User: The target is glycyl-tRNA synthetase from Cyclobacteriaceae.

Target sequence: MTTKHIIFFCFLTMGIGLTAKAQVSVGVYKSSVFTHLGVGTDPEKKYFGEVRLFAGDWLNNYFGAEVLGQRNFSQTEWYNFSAGLMVGYHEFNEGMVGIPAFFSIKPLQANTNLSLVLEATPFVAYSSVHLRGSIGVRYFLRKE

Starting binder: GPFSAAGLSPEEIEEAFKYQAEKAAKAFSLFFKIFKAQQKRYANGDKKAPPEAEELFLELLEVLA

Computed backbone of the complex, before any changes:
């Protein structure tokens, strides 16, 4: 068993343990050419994170993954503004680094765990600057 | 690029972009209508806002689907 396998199993074990104890969010986000599916931490905390998988909508399904870390800069009972860092990889774009900005609102009075999320993310890929916009929904699953 | 990999003609590519642009414009419009509805609700302290925000939200989900 190589050192890489040991490190992989250690990260997997810690990841499973953290997920089992943490409250989680699930999100689906649509841009012009991609759909993102995300799992993340409590988006009402000052700092929160998300891992996303994404693929093309109406073309060949090129696959991508990204990790986002975010800070809430403004929060009220019905909206949040957050921004942070994204690092990702896509089969066509290859490596990506970006600065996602999120504006989230709670459209339902009866269920404030549901958020509607507007995203604007400038990012760099292939030594070029690009801009991604998306709208999606995110649901925070409380465990207790 | 990804459009040529799909085998689309230049005309088909243009129509696909137009469709996606119209869909995106509708989605952003609905988002801001929902934002305005919620802003009015919370600015006035009226937590019994009419179901317009919920109806707009459902319409937005259809656009995103």
């Amino acid at each position: 068993m190589t050192t890489k396998h040991i490190i992989f199993f250690c990260f997997l074990t810690m990841g499973i343990g953290l997920t089992a104890k943490a409250q989680v969010s699930v999100g689906v986000y649509k841009s012009s050419v991609f759909t993102h599916l995300g799992v993340g931490t409590d988006p009402e905390k000052k700092y929160f994170g998300e891992v996303r998988l994404f693929a093309g909508d109406w073309l060949n399904n090129y696959f991508g993954a990204e990790v986002l870390g975010q800070r809430n800069f403004s929060q009220t009972e019905w909206y949040n503004f957050s921004a942070g860092l994204m690092v990702g990889y896509h089969e066509f774009n290859e490596g990506m680094v970006g600065i996602p900005a999120f504006f989230s609102i709670k459209p339902l009075q009866a269920n404030t765990n549901l958020s509607l999320v507007l995203e604007a993310t400038p990012f760099v890929a292939y030594s070029s600057v690009h801009l991604r916009g998306s709208i999606g929904v995110r649901y925070f699953l409380r465990k207790e | 690029g990804p459009f040529s990999a799909a085998g689309l003609s230049p005309e088909e590519i243009e129509e696909a972009f137009k469709y996606q642009a119209e869909k995106a414009a509708k989605a952003f419009s609905l988002f801001f209508k929902i934002f305005k509805a919620q802003q009015k609700r919370y600015a006035n302290g009226d937590k019994k806002a009419p179901p317009e925000a919920e109806e707009l939200f459902l319409e937005l989900l259809e656009v995103l689907a």

All structures and changes in binding here come from computation, not experiment.

What happens if the binder takes F28Y, I34M and E54D?

Advisor: This candidate is expected to reduce affinity greatly. In the starting binder, helix 1 sets Phe28 against the target's Leu118 and Ile135, and Ile34 against its Ile105, while Glu54 in helix 2 meets the target's Leu108. The candidate has no reliable pose, so no single mutation can be blamed.

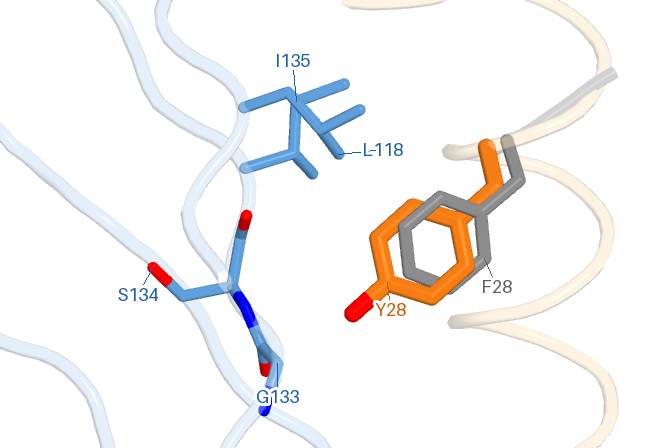
F28Y near the target's Leu118 and Ile135, with the old side chain gray, the new one orange and target residues blue. The close-ups each come from a single predicted structure, whose polar contacts are dashed; only those that persist from model to model count as bonds in the text.

User: What about Q20E, E22A and Q38S?

Advisor: A large reduction in affinity is expected. Gln20 originally rests on the target's Trp58, and Glu22 has no lasting contact. Gln38 touches the target's Trp78 and hydrogen-bonds to its Lys106 backbone. Serine may be too short for that, but the pose is too uncertain to tell.

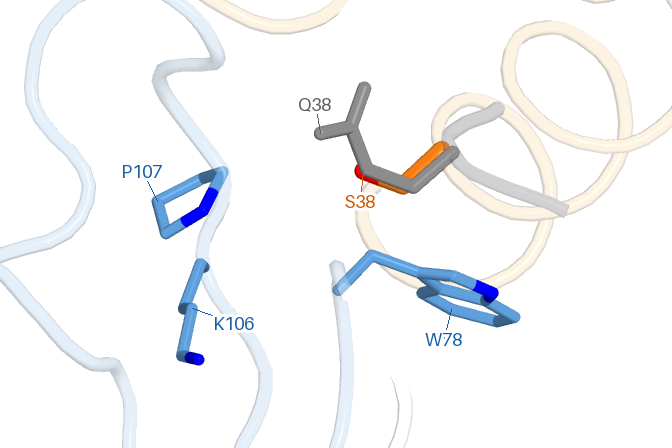
Q38S near the target's Trp78, Lys106 and Pro107.

User: And F3Y with A24M?

Advisor: The pair is expected to enhance affinity greatly, and becomes the template for further mutations. Ala24 in helix 1 has no stable partner, whereas Met24 reaches the target's Lys30, Ser31, Ser32, Ser134 and Ile135. In the binder's opening loop, Tyr3 loses the hold Phe3 has on the target's Trp58 and Leu59. Methionine filling unused space is the likelier cause, though the mutations are not separated.

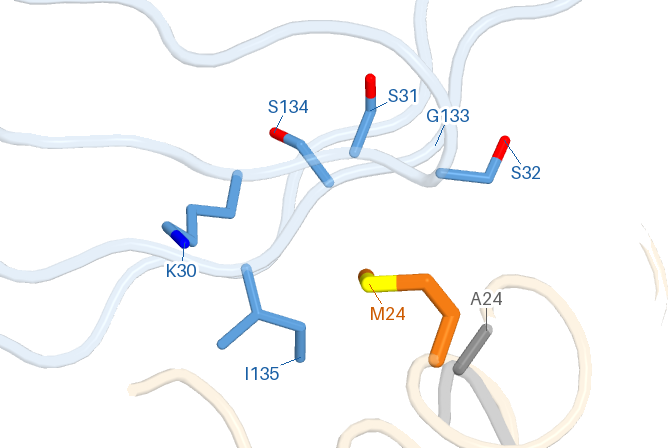
A24M near the target's Lys30, Ser31, Ser32, Ser134 and Ile135.

User: How do Q20E, R41Y and L56V fare?

Advisor: They are expected to reduce affinity. Glu20 gains a salt bridge to the target's Lys30, but leaves Trp58 and sits near the like-charged Asp57. Tyr41 touches the target's Gln109 without arginine's hydrogen bond, and position 56 stays off the interface. The binder's Phe31, Phe57 and Leu64 also lose contacts, so the cost may be spread out.

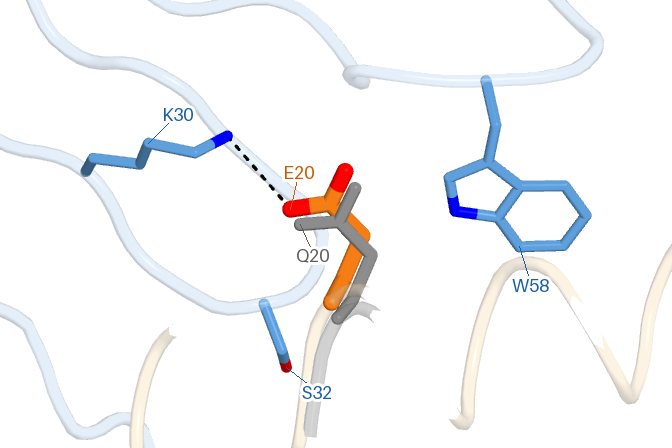
Q20E near the target's Lys30, Ser32 and Trp58.

User: What do A5G and F31Y do?

Advisor: Affinity is expected to stay about the same, so the template stands. Gly5 gives up only a faint contact with the target's Leu59. Tyr31 keeps phenylalanine's place against the target's Phe103, Ile105, Leu116, Leu118 and Ile135, and hydrogen-bonds to the Phe103 backbone. That bond may merely repay the cost of burying a hydroxyl.

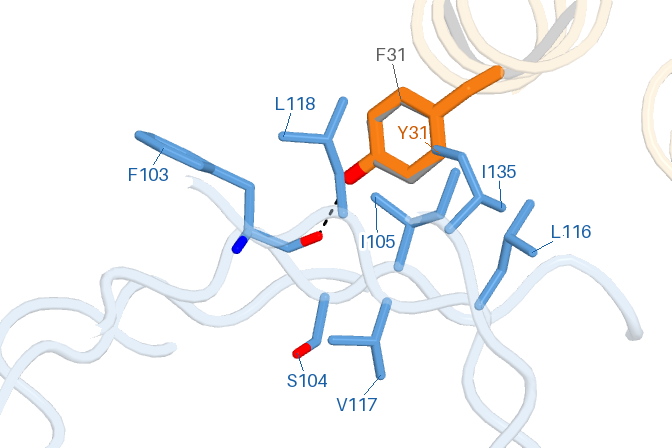
F31Y near the target's Phe103, Ile105, Leu116, Leu118 and Ile135.

User: Suppose the binder takes A5L, M24S and R41Y.

Advisor: That is expected to reduce affinity sharply. Ser24 only grazes the target's Ser32, abandoning the patch methionine covers, which plausibly explains much of the loss. Tyr41 hardly reaches the target's Gln109, and Leu5 is as marginal as alanine.

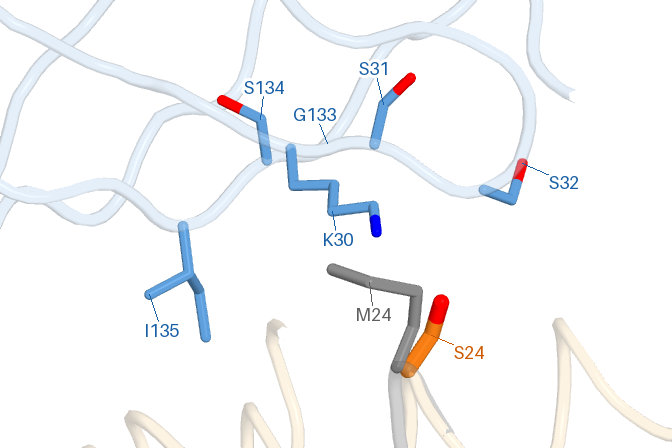
M24S near the target's Lys30, Ser31, Ser32 and Ile135.

User: What about F17L and E54K?

Advisor: Little change in affinity is expected, and neither is kept. Leu17 loses phenylalanine's contact with the target's Trp58. Lys54 leans on the target's Leu108 just as glutamate does, suggesting that this contact uses the side chain's carbon atoms more than its charge.

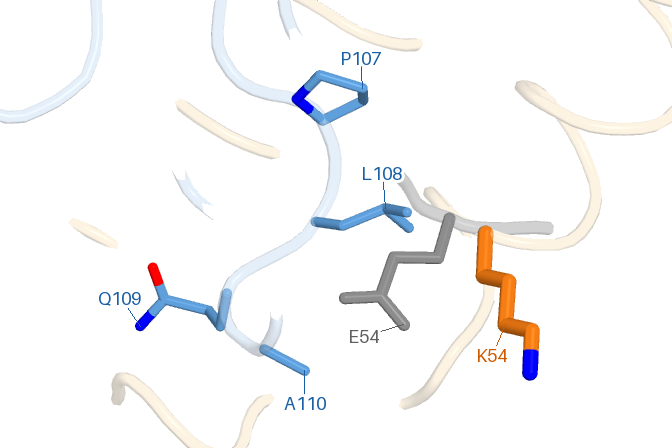
E54K near the target's Pro107, Leu108 and Gln109.

User: And A5L with L61K?

Advisor: Together they are expected to reduce affinity greatly. In the template, Ala5 brushes the target's Leu59, and Leu61 in helix 2 brushes its Val137. A charge beside that hydrophobic strand residue could be costly, but no dependable pose emerges to support this.

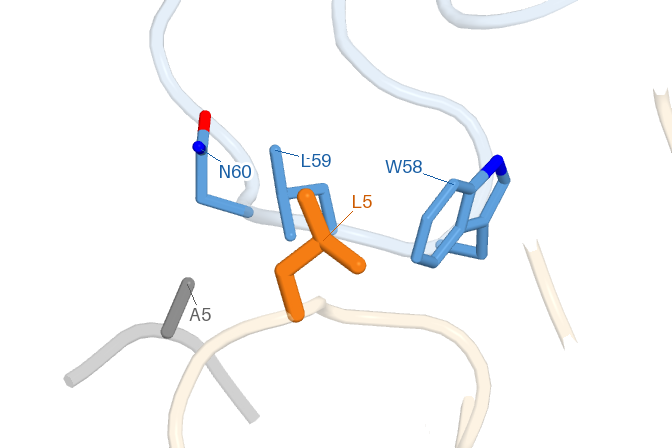
A5L laid onto the template's pose, near the target's Trp58, Leu59 and Asn60.

User: How does a candidate with A5W, Q38Y and L64A compare?

Advisor: Its affinity is expected to be much reduced. Trp5 reaches the target's Asn60, and Tyr38 preserves glutamine's contacts with Trp78 and the Lys106 backbone. The visible loss is in helix 2, where Ala64 gives up leucine's packing against the target's Lys30 and Ile135, along with a backbone hydrogen bond to Lys30. That makes L64A the main suspect.

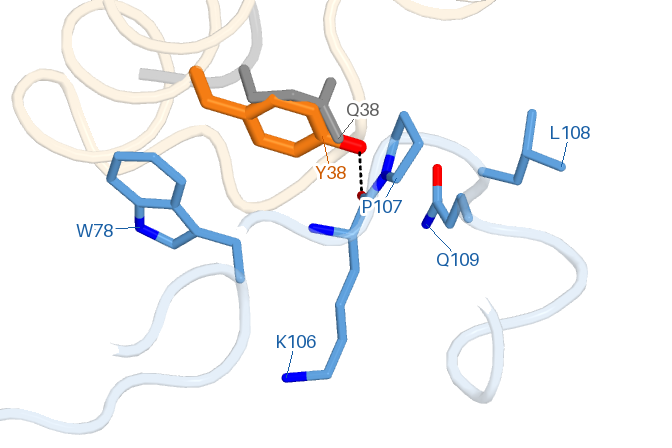
Q38Y near the target's Trp78, Lys106 and Pro107.

User: What follows from P2R and M24P?

Advisor: They are expected to reduce affinity steeply. Arg2 retains proline's contact with the target's Phe92 and adds Tyr62, but Pro24 touches only Ser32. The binder shifts, and its Phe28 leaves the target's Gly133 and Ile135. Proline probably both underfills the site and distorts helix 1.

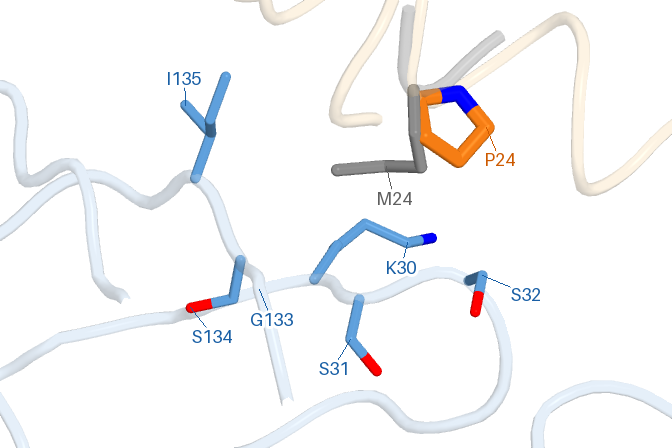
M24P near the target's Ser32, Gly133 and Ile135.

User: And G1P with M24F?

Advisor: This pair is expected to reduce affinity. Like glycine, Pro1 only skims the target. Phe24 meets the target's Ser31, Gly133, Ser134 and Ile135 but misses Lys30 and Ser32, while the binder's Phe28 loses Gly133 and Ile135. The rigid ring may crowd its neighbor where flexible methionine fits alongside.

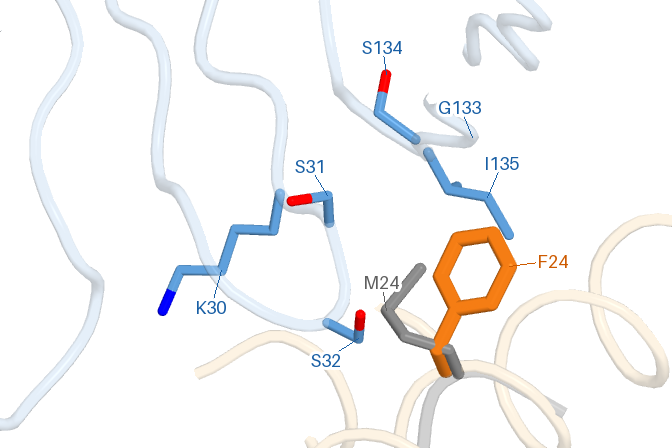
M24F near the target's Ser31, Gly133, Ser134 and Ile135.

User: What about A16L and Q20E?

Advisor: These are expected to leave affinity essentially unchanged, and are not adopted. Leu16 touches the target's Trp58 more lightly than alanine does. Glu20 keeps the target's Ser32, loses Trp58 and again lies near Asp57. Q20E thus seems tolerable, and may not explain the earlier losses by itself.

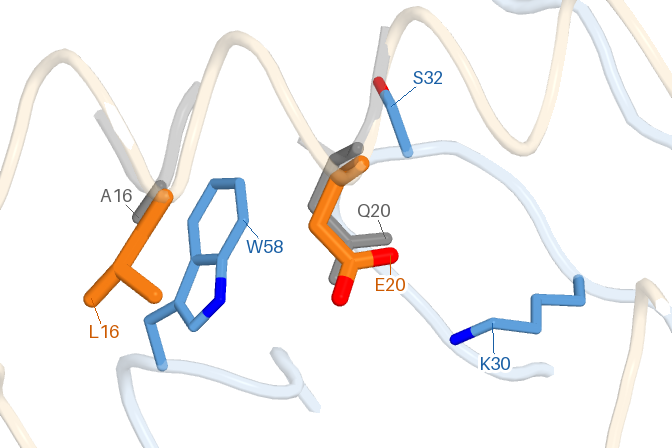
Q20E and A16L near the target's Lys30, Ser32 and Trp58.

User: How do A27S, I34E and R41L turn out?

Advisor: Affinity is expected to be greatly reduced. In the template, Ala27 grazes the target's Ile135, Ile34 lies against Ile105, and Arg41 hydrogen-bonds to Gln109. Glutamate would bring a charge to a hydrophobic strand, a plausible penalty, but no trustworthy pose is available.

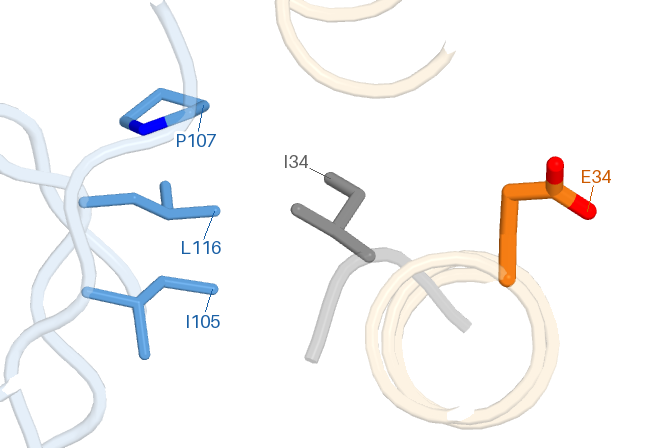
I34E laid onto the template's pose, near the target's Ile105, Pro107 and Leu116.

User: What do M24Q and L60A do?

Advisor: They are expected to reduce affinity. Gln24 hydrogen-bonds to the target's backbone at Ser32 and Gly133, but loses methionine's contacts with Lys30, Ser134 and Ile135. Ala60 no longer reaches the target's Leu116. The new bonds apparently fail to replace the packing lost at these positions.

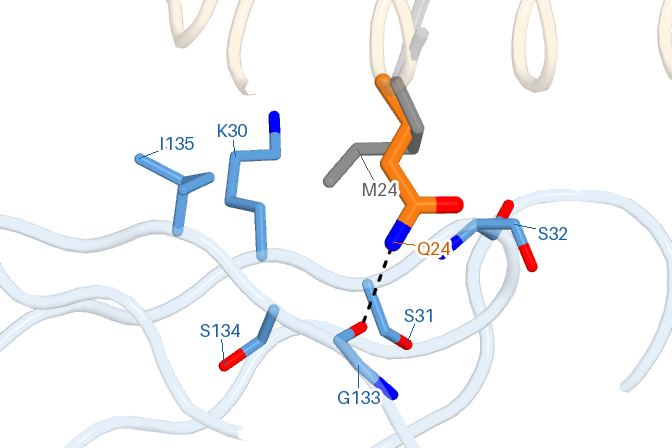
M24Q near the target's Ser31, Ser32, Gly133 and Ile135.

User: And F17M, R41Y and P50G?

Advisor: This combination is expected to enhance affinity, and becomes the template. Met17 keeps the contact with the target's Trp58, Tyr41 rests against Gln109 without arginine's hydrogen bond, and Gly50 newly brushes Gln109. The binder's Ile34 and Gln38 gain the target's Pro107, and Gln38 hydrogen-bonds to Gln109, although Phe31 loses Ile135. Removing proline from helix 2 might let the binder settle against this loop, but no mutation is isolated, and R41Y also appears in poorer candidates.

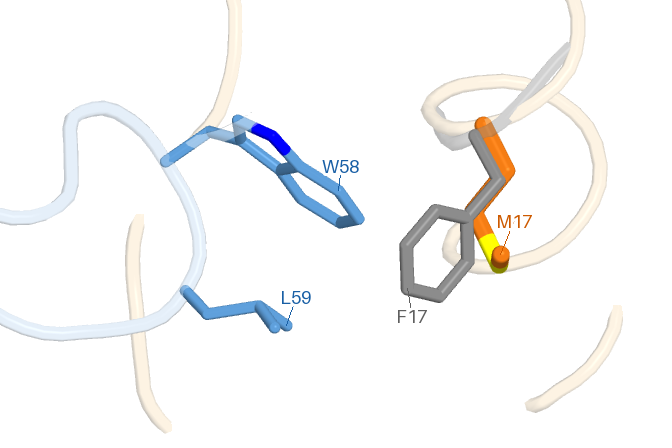
F17M near the target's Trp58 and Leu59.

User: What happens with Y3V, K23W and Y42D?

Advisor: A large reduction in affinity is expected. Trp23 replaces a like-charge encounter with the target's Lys30 by packing against it. However, Val3 loses the Trp58 contact that Tyr3 makes in this template. Asp42 keeps the target's Trp78 but gives up tyrosine's contacts with Gln109 and Glu77, and probably repels the latter.

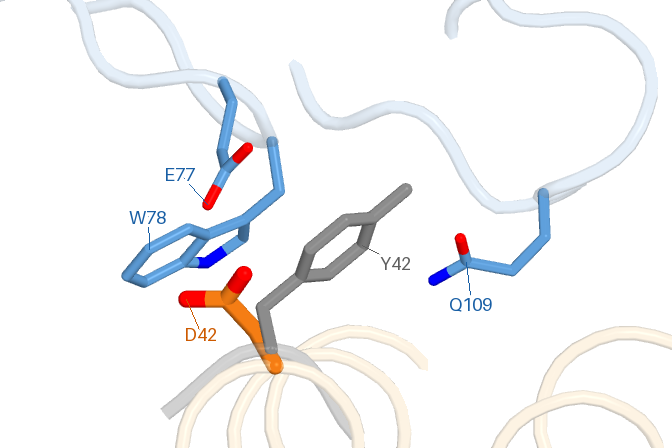
Y42D near the target's Glu77, Trp78 and Gln109.

User: What about S4D, A5L and Q38V?

Advisor: Affinity is expected to hold roughly level, so the template stays. Position 4 remains off the interface, and Leu5 adds the target's Leu59 to alanine's Asn60 contact. Val38 still touches the target's Trp78 and Pro107 but loses the hydrogen bonds to Lys106 and Gln109. Those bonds may be dispensable, or offset by packing elsewhere. Tolerance of A5L here also points toward L61K in their earlier pairing.

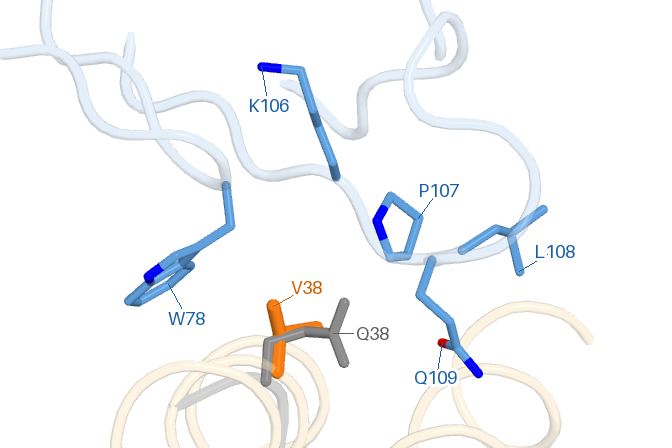
Q38V near the target's Trp78, Lys106, Pro107 and Gln109.

User: And F28Y with Q39K?

Advisor: No real change in affinity is expected, and neither is carried forward. Tyr28 keeps phenylalanine's contacts with the target's Leu118 and Ile135 and hydrogen-bonds to the Gly133 backbone. Lys39 lies along the target's Trp78 as glutamine does. The first candidate's loss may therefore stem from its other mutations or its different template.

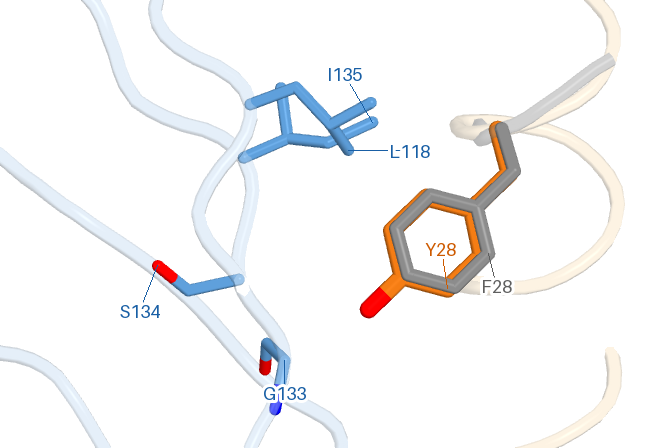
F28Y near the target's Leu118, Gly133 and Ile135.

User: Which design is best overall?

Advisor: The one carrying F3Y, F17M, A24M, R41Y and P50G. It has a confidently modelled interface and is expected to enhance affinity greatly over the start.

Its sequence: GPYSAAGLSPEEIEEAMKYQAEKMAKAFSLFFKIFKAQQKYYANGDKKAGPEAEELFLELLEVLA

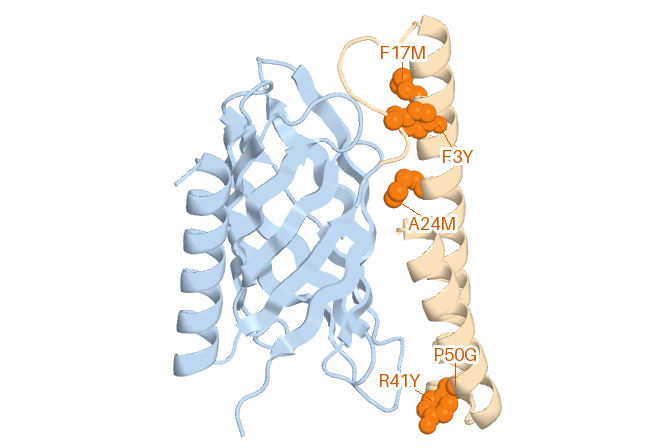
The final complex, with the target pale blue, the binder pale orange and side chains that differ from the start as orange spheres.

User: What does this target want from a binder?

Advisor: The predictions favor hydrophobic coverage of the target's strands around Phe103, Ile105, Leu116, Leu118 and Ile135. The binder supplies it through Phe28, Phe31, Ile34 and Phe35 in helix 1, and Phe57, Leu60 and Leu64 in helix 2. Tyrosine appears acceptable at 28 and 31, where its hydroxyl finds the target's backbone. At binder position 24, flexible, nonpolar methionine is favored beside the target's Ser31, Ser32 and Ser134.

Toward the edges, the binder's Gln38, Tyr41 and Tyr42 cover the target's Trp78 and Pro107 to Gln109 loop, while Tyr3, Ala16, Met17 and Gln20 surround its Trp58. Binder positions 5, 20, 38, 39 and 54 seem to allow some variety, and extra hydrogen bonds bring no evident gain by themselves.

The predictions disfavor short or rigid side chains at binder position 24, alanine at 60 or 64, a charge at 34 or 61, and an acid at 42 facing the target's Glu77. Each of these is inferred from candidates carrying several mutations at once.